Designing a nanobody against a DUF3024 domain protein

The target is a DUF3024 domain-containing protein from Xanthomonadaceae: MIDSEELHATLRKALEDTSQVFTGHVQDADAYIAQGKDHLLAHVLDPPVLAVAVPNDHARSCKVTIDRLEGYALANSESYWLLYCPEDRLFWLAWGSDPLNLSLSGFSGTDALEVWLC

The starting nanobody, numbered sequentially along its chain: QVQLVESGGGLVQAGGSLRLSCAASGRTFSLKYMGWFRQAPGKEREFVAAIHLRILYTYYADSVKGRFTISRDNAKNTVYLQMNSLKPEDTAVYYCAAATPSDFNFSGLSTAAYWGQGTQVTVSS

All structures and effects on binding described here are computed predictions, not laboratory measurements.

Q: What happens with tyrosine in place of Phe29 and glutamate in place of Ser102 in the nanobody? Phe29, in CDR1, rests on the target's Trp95 and hydrogen-bonds through its backbone to Tyr80. Ser102, in CDR3, has no lasting contact.

A: The calculation has no real preference, so the starting design remains the template, the best design so far. Tyr29 repeats the old contacts, and Glu102 gains a hydrogen bond to the target's His58 without evident benefit.

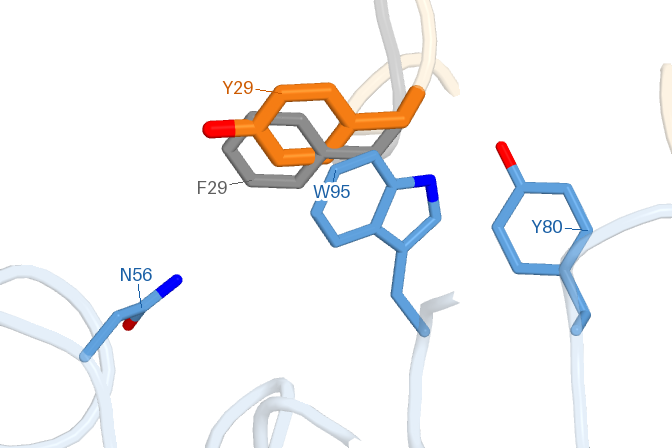
Tyrosine in place of Phe29 near the target's Asn56, Tyr80 and Trp95, with the old side chain gray, the new one orange and target residues blue. Only one of the repeated predictions is pictured each time, with dashes for its possible hydrogen bonds; the text goes by what most predictions agree on, which may be fewer bonds.

Q: What about threonine in place of Ile55 and leucine in place of Tyr57, both in CDR2? Ile55 nestles among the target's Tyr32, Gly36, His39 and Leu117, with its backbone bonded to Gln35. Tyr57 covers Val26, Ala31, Tyr32 and Gln35.

A: This candidate is expected to be a much weaker binder and is dropped. No reliable placement emerges for it. Shrinking both side chains probably removes too much nonpolar surface from the target's helix.

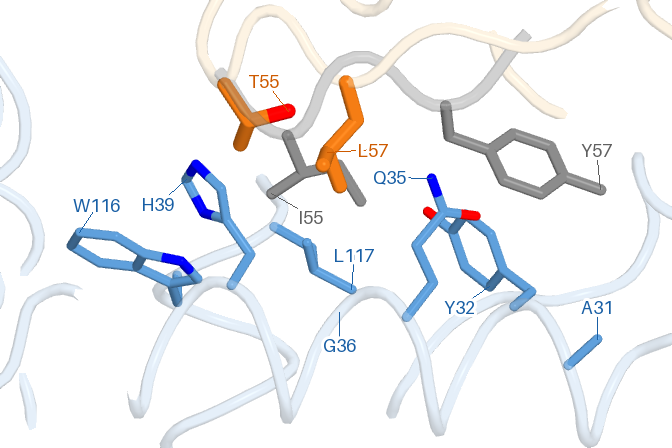
Threonine in place of Ile55 and leucine in place of Tyr57, by the target's Tyr32, Gln35 and His39.

Q: Suppose we put tyrosine in place of Phe29, proline in place of Lys32, phenylalanine in place of Tyr57 and serine in place of Leu109? Phe29 meets the target's Tyr80 and Trp95, Lys32 meets Cys118, Tyr57 lies on the helix, and Leu109 has no regular partner.

A: The calculation strongly favors this candidate, which becomes the template. Tyr29 now leans on Tyr80 as well as Trp95, Pro32 and Phe57 keep their predecessors' partners, and Ser109 stays clear. The nanobody's Pro101 trades the target's Cys118 for His25, and Ser102 reaches Phe22. Proline may stiffen CDR1, but no single replacement can be credited.

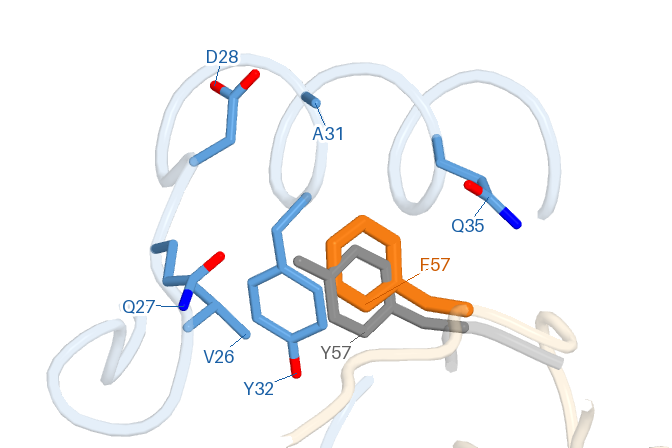
Phenylalanine in place of Tyr57, by the target's Val26, Ala31, Tyr32 and Gln35.

Q: How does the template respond to threonine in place of Pro32 and leucine in place of Phe106? Pro32 touches the target's Cys118, and Phe106, in CDR3, touches His25.

A: Predicted binding is about the same, and neither replacement is kept. Thr32 adds a hydrogen bond to the backbone of Cys118, and Leu106 reaches Gln27 as well as His25. The nanobody's Pro101 loses His25, so gains and losses may cancel.

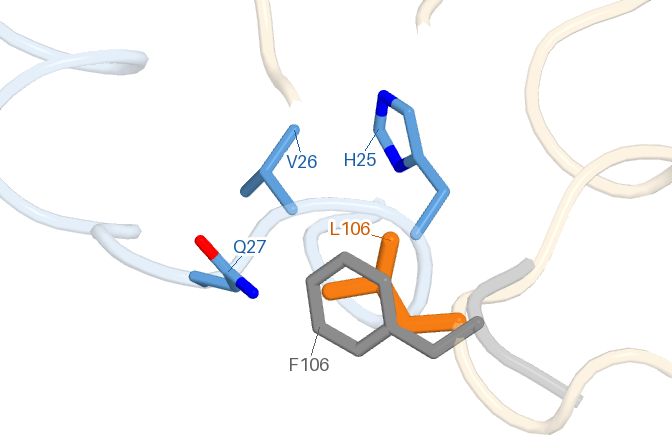
Leucine in place of Phe106, near the target's His25, Val26 and Gln27.

Q: What does methionine in place of Phe57 do? The ring spans the target's Val26, Ala31, Tyr32 and Gln35.

A: A weaker binder is expected, so Phe57 stays. Methionine holds only Tyr32 and Gln35, while the nanobody's Ile55 loses Gln35 and its Tyr59 loses His25. A flexible chain seems to cover this patch, and support its neighbors, less well than a flat ring.

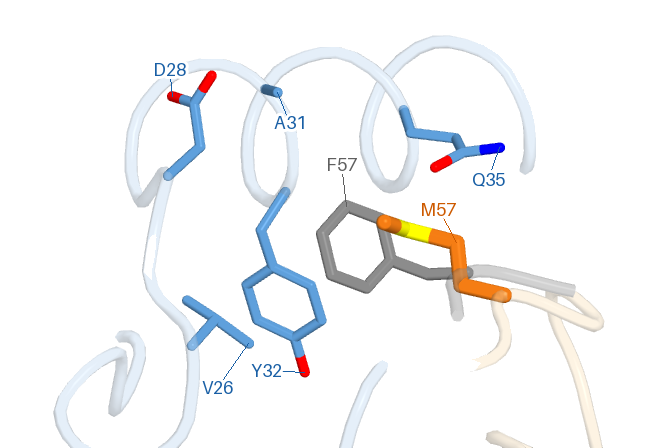
Methionine in place of Phe57, by the target's Val26, Ala31, Tyr32 and Gln35.

Q: And valine in place of Pro32, which touches the target's Cys118, with serine in place of Phe57, which lies on the helix?

A: The pair is heavily disfavored by the calculation and is discarded. Val32 still meets Cys118, but Ser57 only grazes Gln35. The nanobody's Ile55 and Arg54 lose contacts too. The small, polar serine is the likelier cause, since it leaves the patch bare.

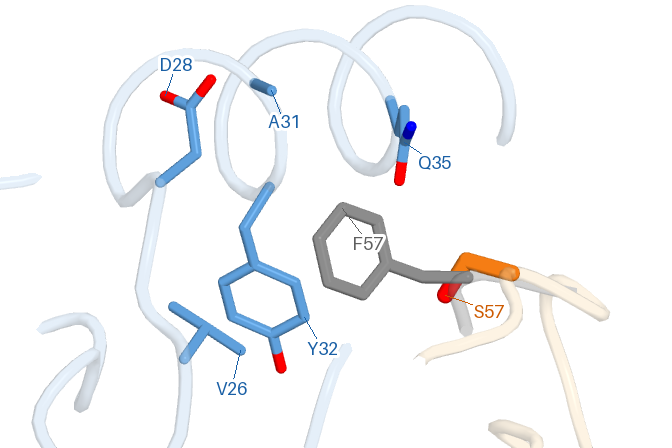
Serine in place of Phe57, by the target's Val26, Ala31, Tyr32 and Gln35.

Q: What follows from leucine in place of Phe104, a CDR3 residue that just brushes the target's His25?

A: The candidate is expected to be a weaker binder, and the template stands. Leu104 skims Gly24 and His25, so local contacts do not explain the result. The losses appear in CDR2, where Arg54 lets go of the target's His39 and Ile55 loses Tyr32 and its bond to Gln35, suggesting an indirect effect.

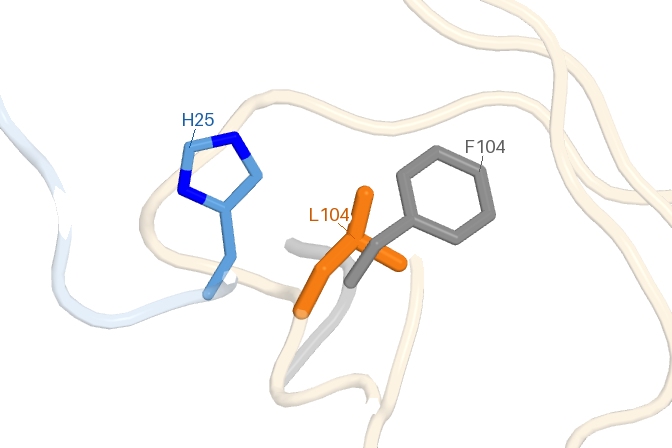
Leucine in place of Phe104, beside the target's His25.

Q: What if we put threonine in place of Ile55 and leucine in place of Pro101? Ile55 sits among the target's Tyr32, Gln35, His39 and Leu117, and Pro101 rests on His25.

A: A far weaker binder is expected, and both are set aside. Once more, a candidate with Thr55 has no dependable predicted position. A hydroxyl may suit that largely nonpolar pocket poorly, though losing the proline could also unsettle CDR3.

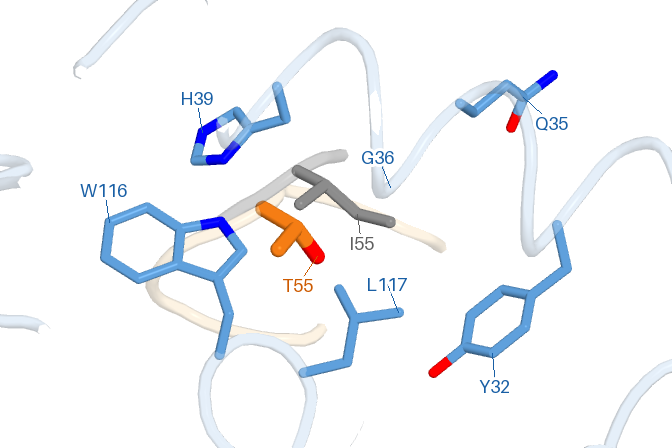
Threonine in place of Ile55, among the target's Tyr32, Gln35, His39 and Leu117.

Q: How do we fare with glutamate in place of Ser30, tryptophan in place of Phe57, arginine in place of Ser102 and tyrosine in place of Phe104? On the target, Ser30 grazes Tyr80, Phe57 covers Val26 and the helix, Ser102 touches Phe22, and Phe104 brushes His25.

A: The calculation disfavors the set, leaving the template as it is. Glu30 meets the target's Ser105, while Arg102 and Tyr104 keep the old partners. Trp57 misses Val26, and neighboring Ile55 no longer leans on Gln35. The larger ring may fit less well, but it is not tested alone.

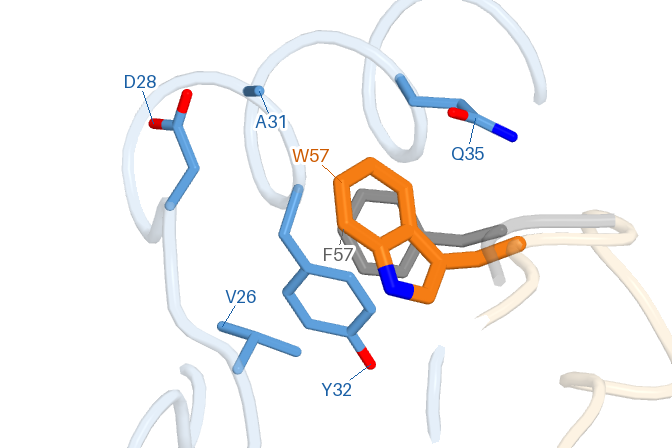
Tryptophan in place of Phe57, by the target's Val26, Ala31, Tyr32 and Gln35.

Q: What comes of methionine in place of Pro32, next to the target's Cys118, and leucine in place of Ile55, in the pocket between the helix and Leu117?

A: This candidate is expected to be a much weaker binder and goes no further. Met32 keeps Cys118, but Leu55 retains only Leu117, and the nanobody shifts on the target, its Tyr29 leaving Trp95. Leucine matches isoleucine in size but branches farther out, so the pocket may be sensitive to shape.

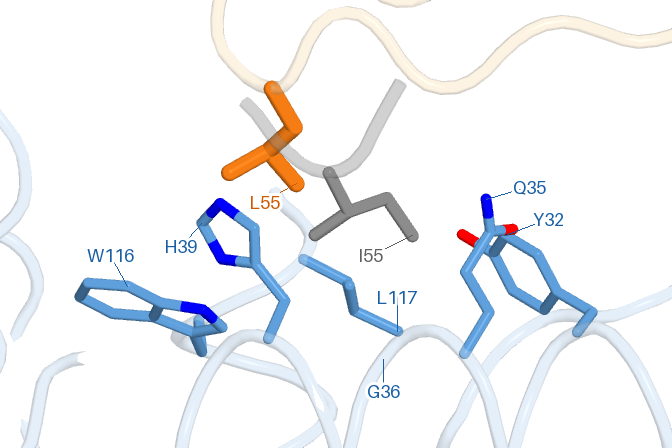
Leucine in place of Ile55, near the target's Tyr32, Gln35, His39 and Leu117.

Q: Now take glutamine in place of Thr28, glutamine in place of Arg54, leucine in place of Tyr59 and tyrosine in place of Phe104. Thr28 grazes the target's Tyr80, Tyr59 lies on His25 and Val26, and Phe104 brushes His25. Arg54 leans on Tyr80 and hydrogen-bonds to His39 and the backbone of Trp116, Leu117 and Cys118. What results?

A: The combination is disfavored by the calculation and is not kept. Gln54 holds His39 and Tyr80 but loses the bonds to the target's tail, probably lacking arginine's reach and positive charge. Leu59 only skims its partners, Gln28 has none, and Tyr104 changes little. Positions 54 and 59 could both contribute.

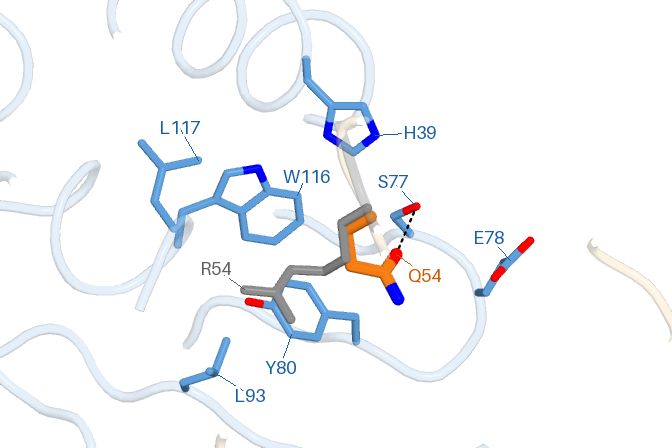
Glutamine in place of Arg54, near the target's His39, Tyr80, Trp116 and Leu117.

Q: What about valine in place of Thr28 and leucine in place of Tyr29? Thr28 is in faint contact with the target's Tyr80, and Tyr29 rests against Tyr80 and Trp95.

A: We expect a weaker binder from the calculation, so the template holds. Val28 has no stable contact, and Leu29 keeps only the backbone bond to Tyr80. A new bond from the nanobody's Asn74 to the target's Glu78 apparently cannot make up for the lost ring.

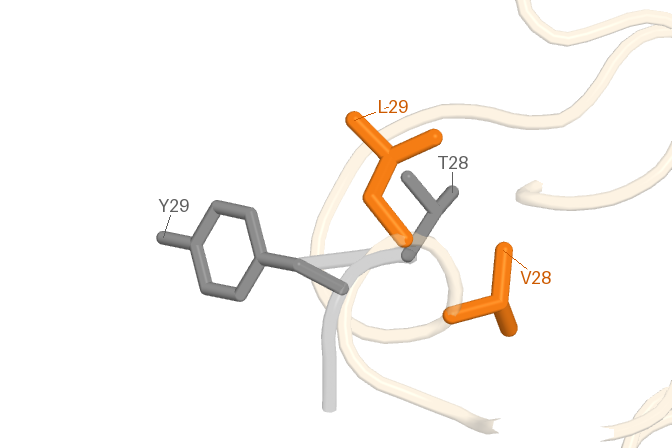
Leucine in place of Tyr29 and valine in place of Thr28, with the old binder laid onto the new pose and no target residue close enough to draw.

Q: What happens with phenylalanine in place of Arg27, valine in place of Ile55, methionine in place of Phe57 and isoleucine in place of Pro101? Arg27 has no fixed partner, Ile55 and Phe57 grip the target's helix, and Pro101 touches His25.

A: The calculation strongly disfavors this candidate, and it is dropped. Phe27 finds no partner and Ile101 keeps His25. Val55 loses Tyr32 and Gln35, while Met57 again misses Val26 and Ala31. The thinner cover on the helix is the likely cause.

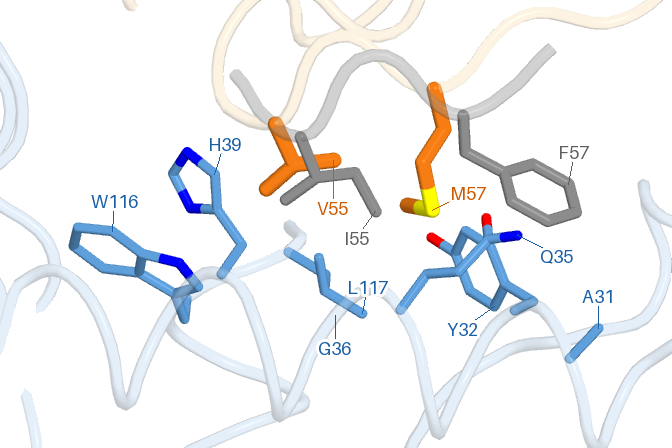
Valine in place of Ile55 and methionine in place of Phe57, by the target's Tyr32, Gln35 and His39.

Q: And valine in place of Leu53, tyrosine in place of Phe57, lysine in place of Phe104 and serine in place of Thr111? Leu53 and Thr111 make no lasting contact, Phe57 covers the target's Val26 and helix, and Phe104 brushes His25.

A: The candidate is neither favored nor disfavored, so nothing is carried forward. Tyr57 keeps Val26, Tyr32 and Gln35, and Lys104 takes over the target's Phe22 from Ser102. Val53 and Ser111 stay clear. Either six-membered ring seems acceptable at position 57.

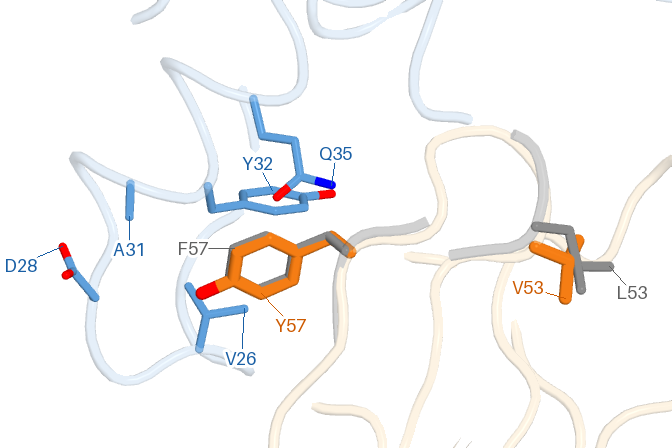
Tyrosine in place of Phe57 and valine in place of Leu53, with the target's Val26, Tyr32 and Gln35.

Q: What does leucine in place of Phe57 do by itself, on the patch formed by the target's Val26, Ala31, Tyr32 and Gln35?

A: It is expected to give a weaker binder, and phenylalanine remains. Leu57 touches only Gln35, and the adjacent Ile55 loses Tyr32 and Gln35. As with methionine, being hydrophobic appears insufficient without the ring's breadth.

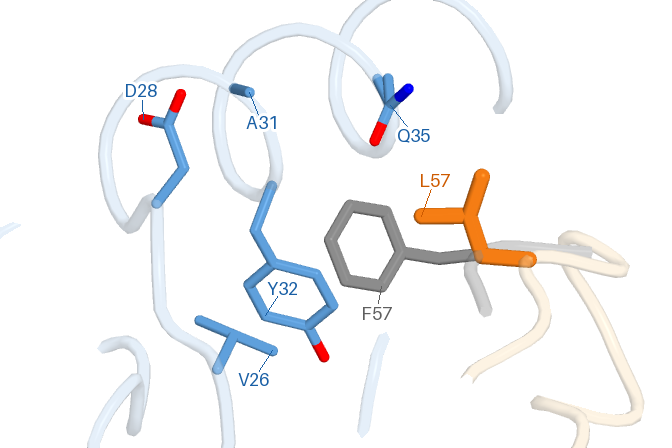
Leucine in place of Phe57, by the target's Val26, Ala31, Tyr32 and Gln35.

Q: What about glutamate in place of Tyr33? This CDR1 tyrosine lies against the target's His25 and hydrogen-bonds to it.

A: The replacement is favored by the calculation and enters the template. Glu33 gives up the ring contact but keeps the hydrogen bond. A carboxylate may be the better partner for histidine, especially if that histidine carries some positive charge.

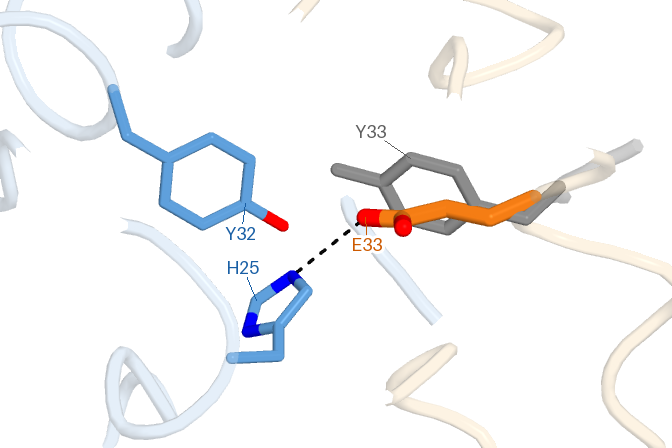
Glutamate in place of Tyr33, near the target's His25 and Tyr32.

Q: What follows from leucine in place of Phe106 and glycine in place of Ala112? In this template Phe106 only grazes the target's His25, and Ala112 has no regular contact.

A: The candidate is expected to be a stronger binder and becomes the template. Leu106 and Glu33 both settle against His25, while Gly112 stays clear. The nanobody's Arg27 gains a hydrogen bond to the target's His58, as its Lys65 loses one to Gln27. Leu106 brought no gain earlier alongside Thr32, so the benefit may depend on Glu33 or on glycine's flexibility.

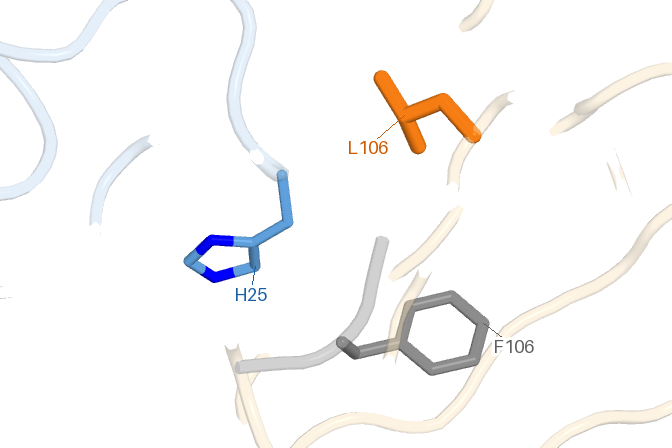
Leucine in place of Phe106 beside the target's His25, with the old binder laid onto the new pose.

This template is the best design overall, strongly favored over the start and with a confidently predicted interface. It carries Tyr29, Pro32, Glu33, Phe57, Leu106, Ser109 and Gly112: QVQLVESGGGLVQAGGSLRLSCAASGRTYSLPEMGWFRQAPGKEREFVAAIHLRILFTYYADSVKGRFTISRDNAKNTVYLQMNSLKPEDTAVYYCAAATPSDFNLSGSSTGAYWGQGTQVTVSS

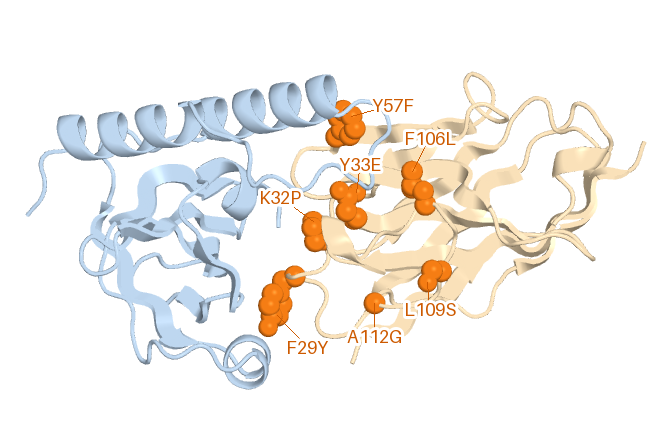
The final complex, with the target pale blue, the nanobody pale orange and side chains that differ from the start as orange spheres.

So what does this target want? The predictions favor a CDR2 with isoleucine at 55, between the target's helix and Leu117, and phenylalanine or tyrosine at 57, across Val26, Tyr32 and Gln35. They also favor keeping Arg54 bonded to the target's tail, Tyr59 over His25 and Val26, and an aromatic residue at 29 against Tyr80 and Trp95. Around the target's His25, they favor glutamate at 33, with Pro101 and Leu106 as nonpolar company.

The predictions argue against non-aromatic residues at 57 and leucine at 104. Every candidate that replaces Ile55 is strongly disfavored, though each also carries other changes. Extra hydrogen bonds at the edges bring no assured predicted gain, so the grip on the helix is the first thing to preserve.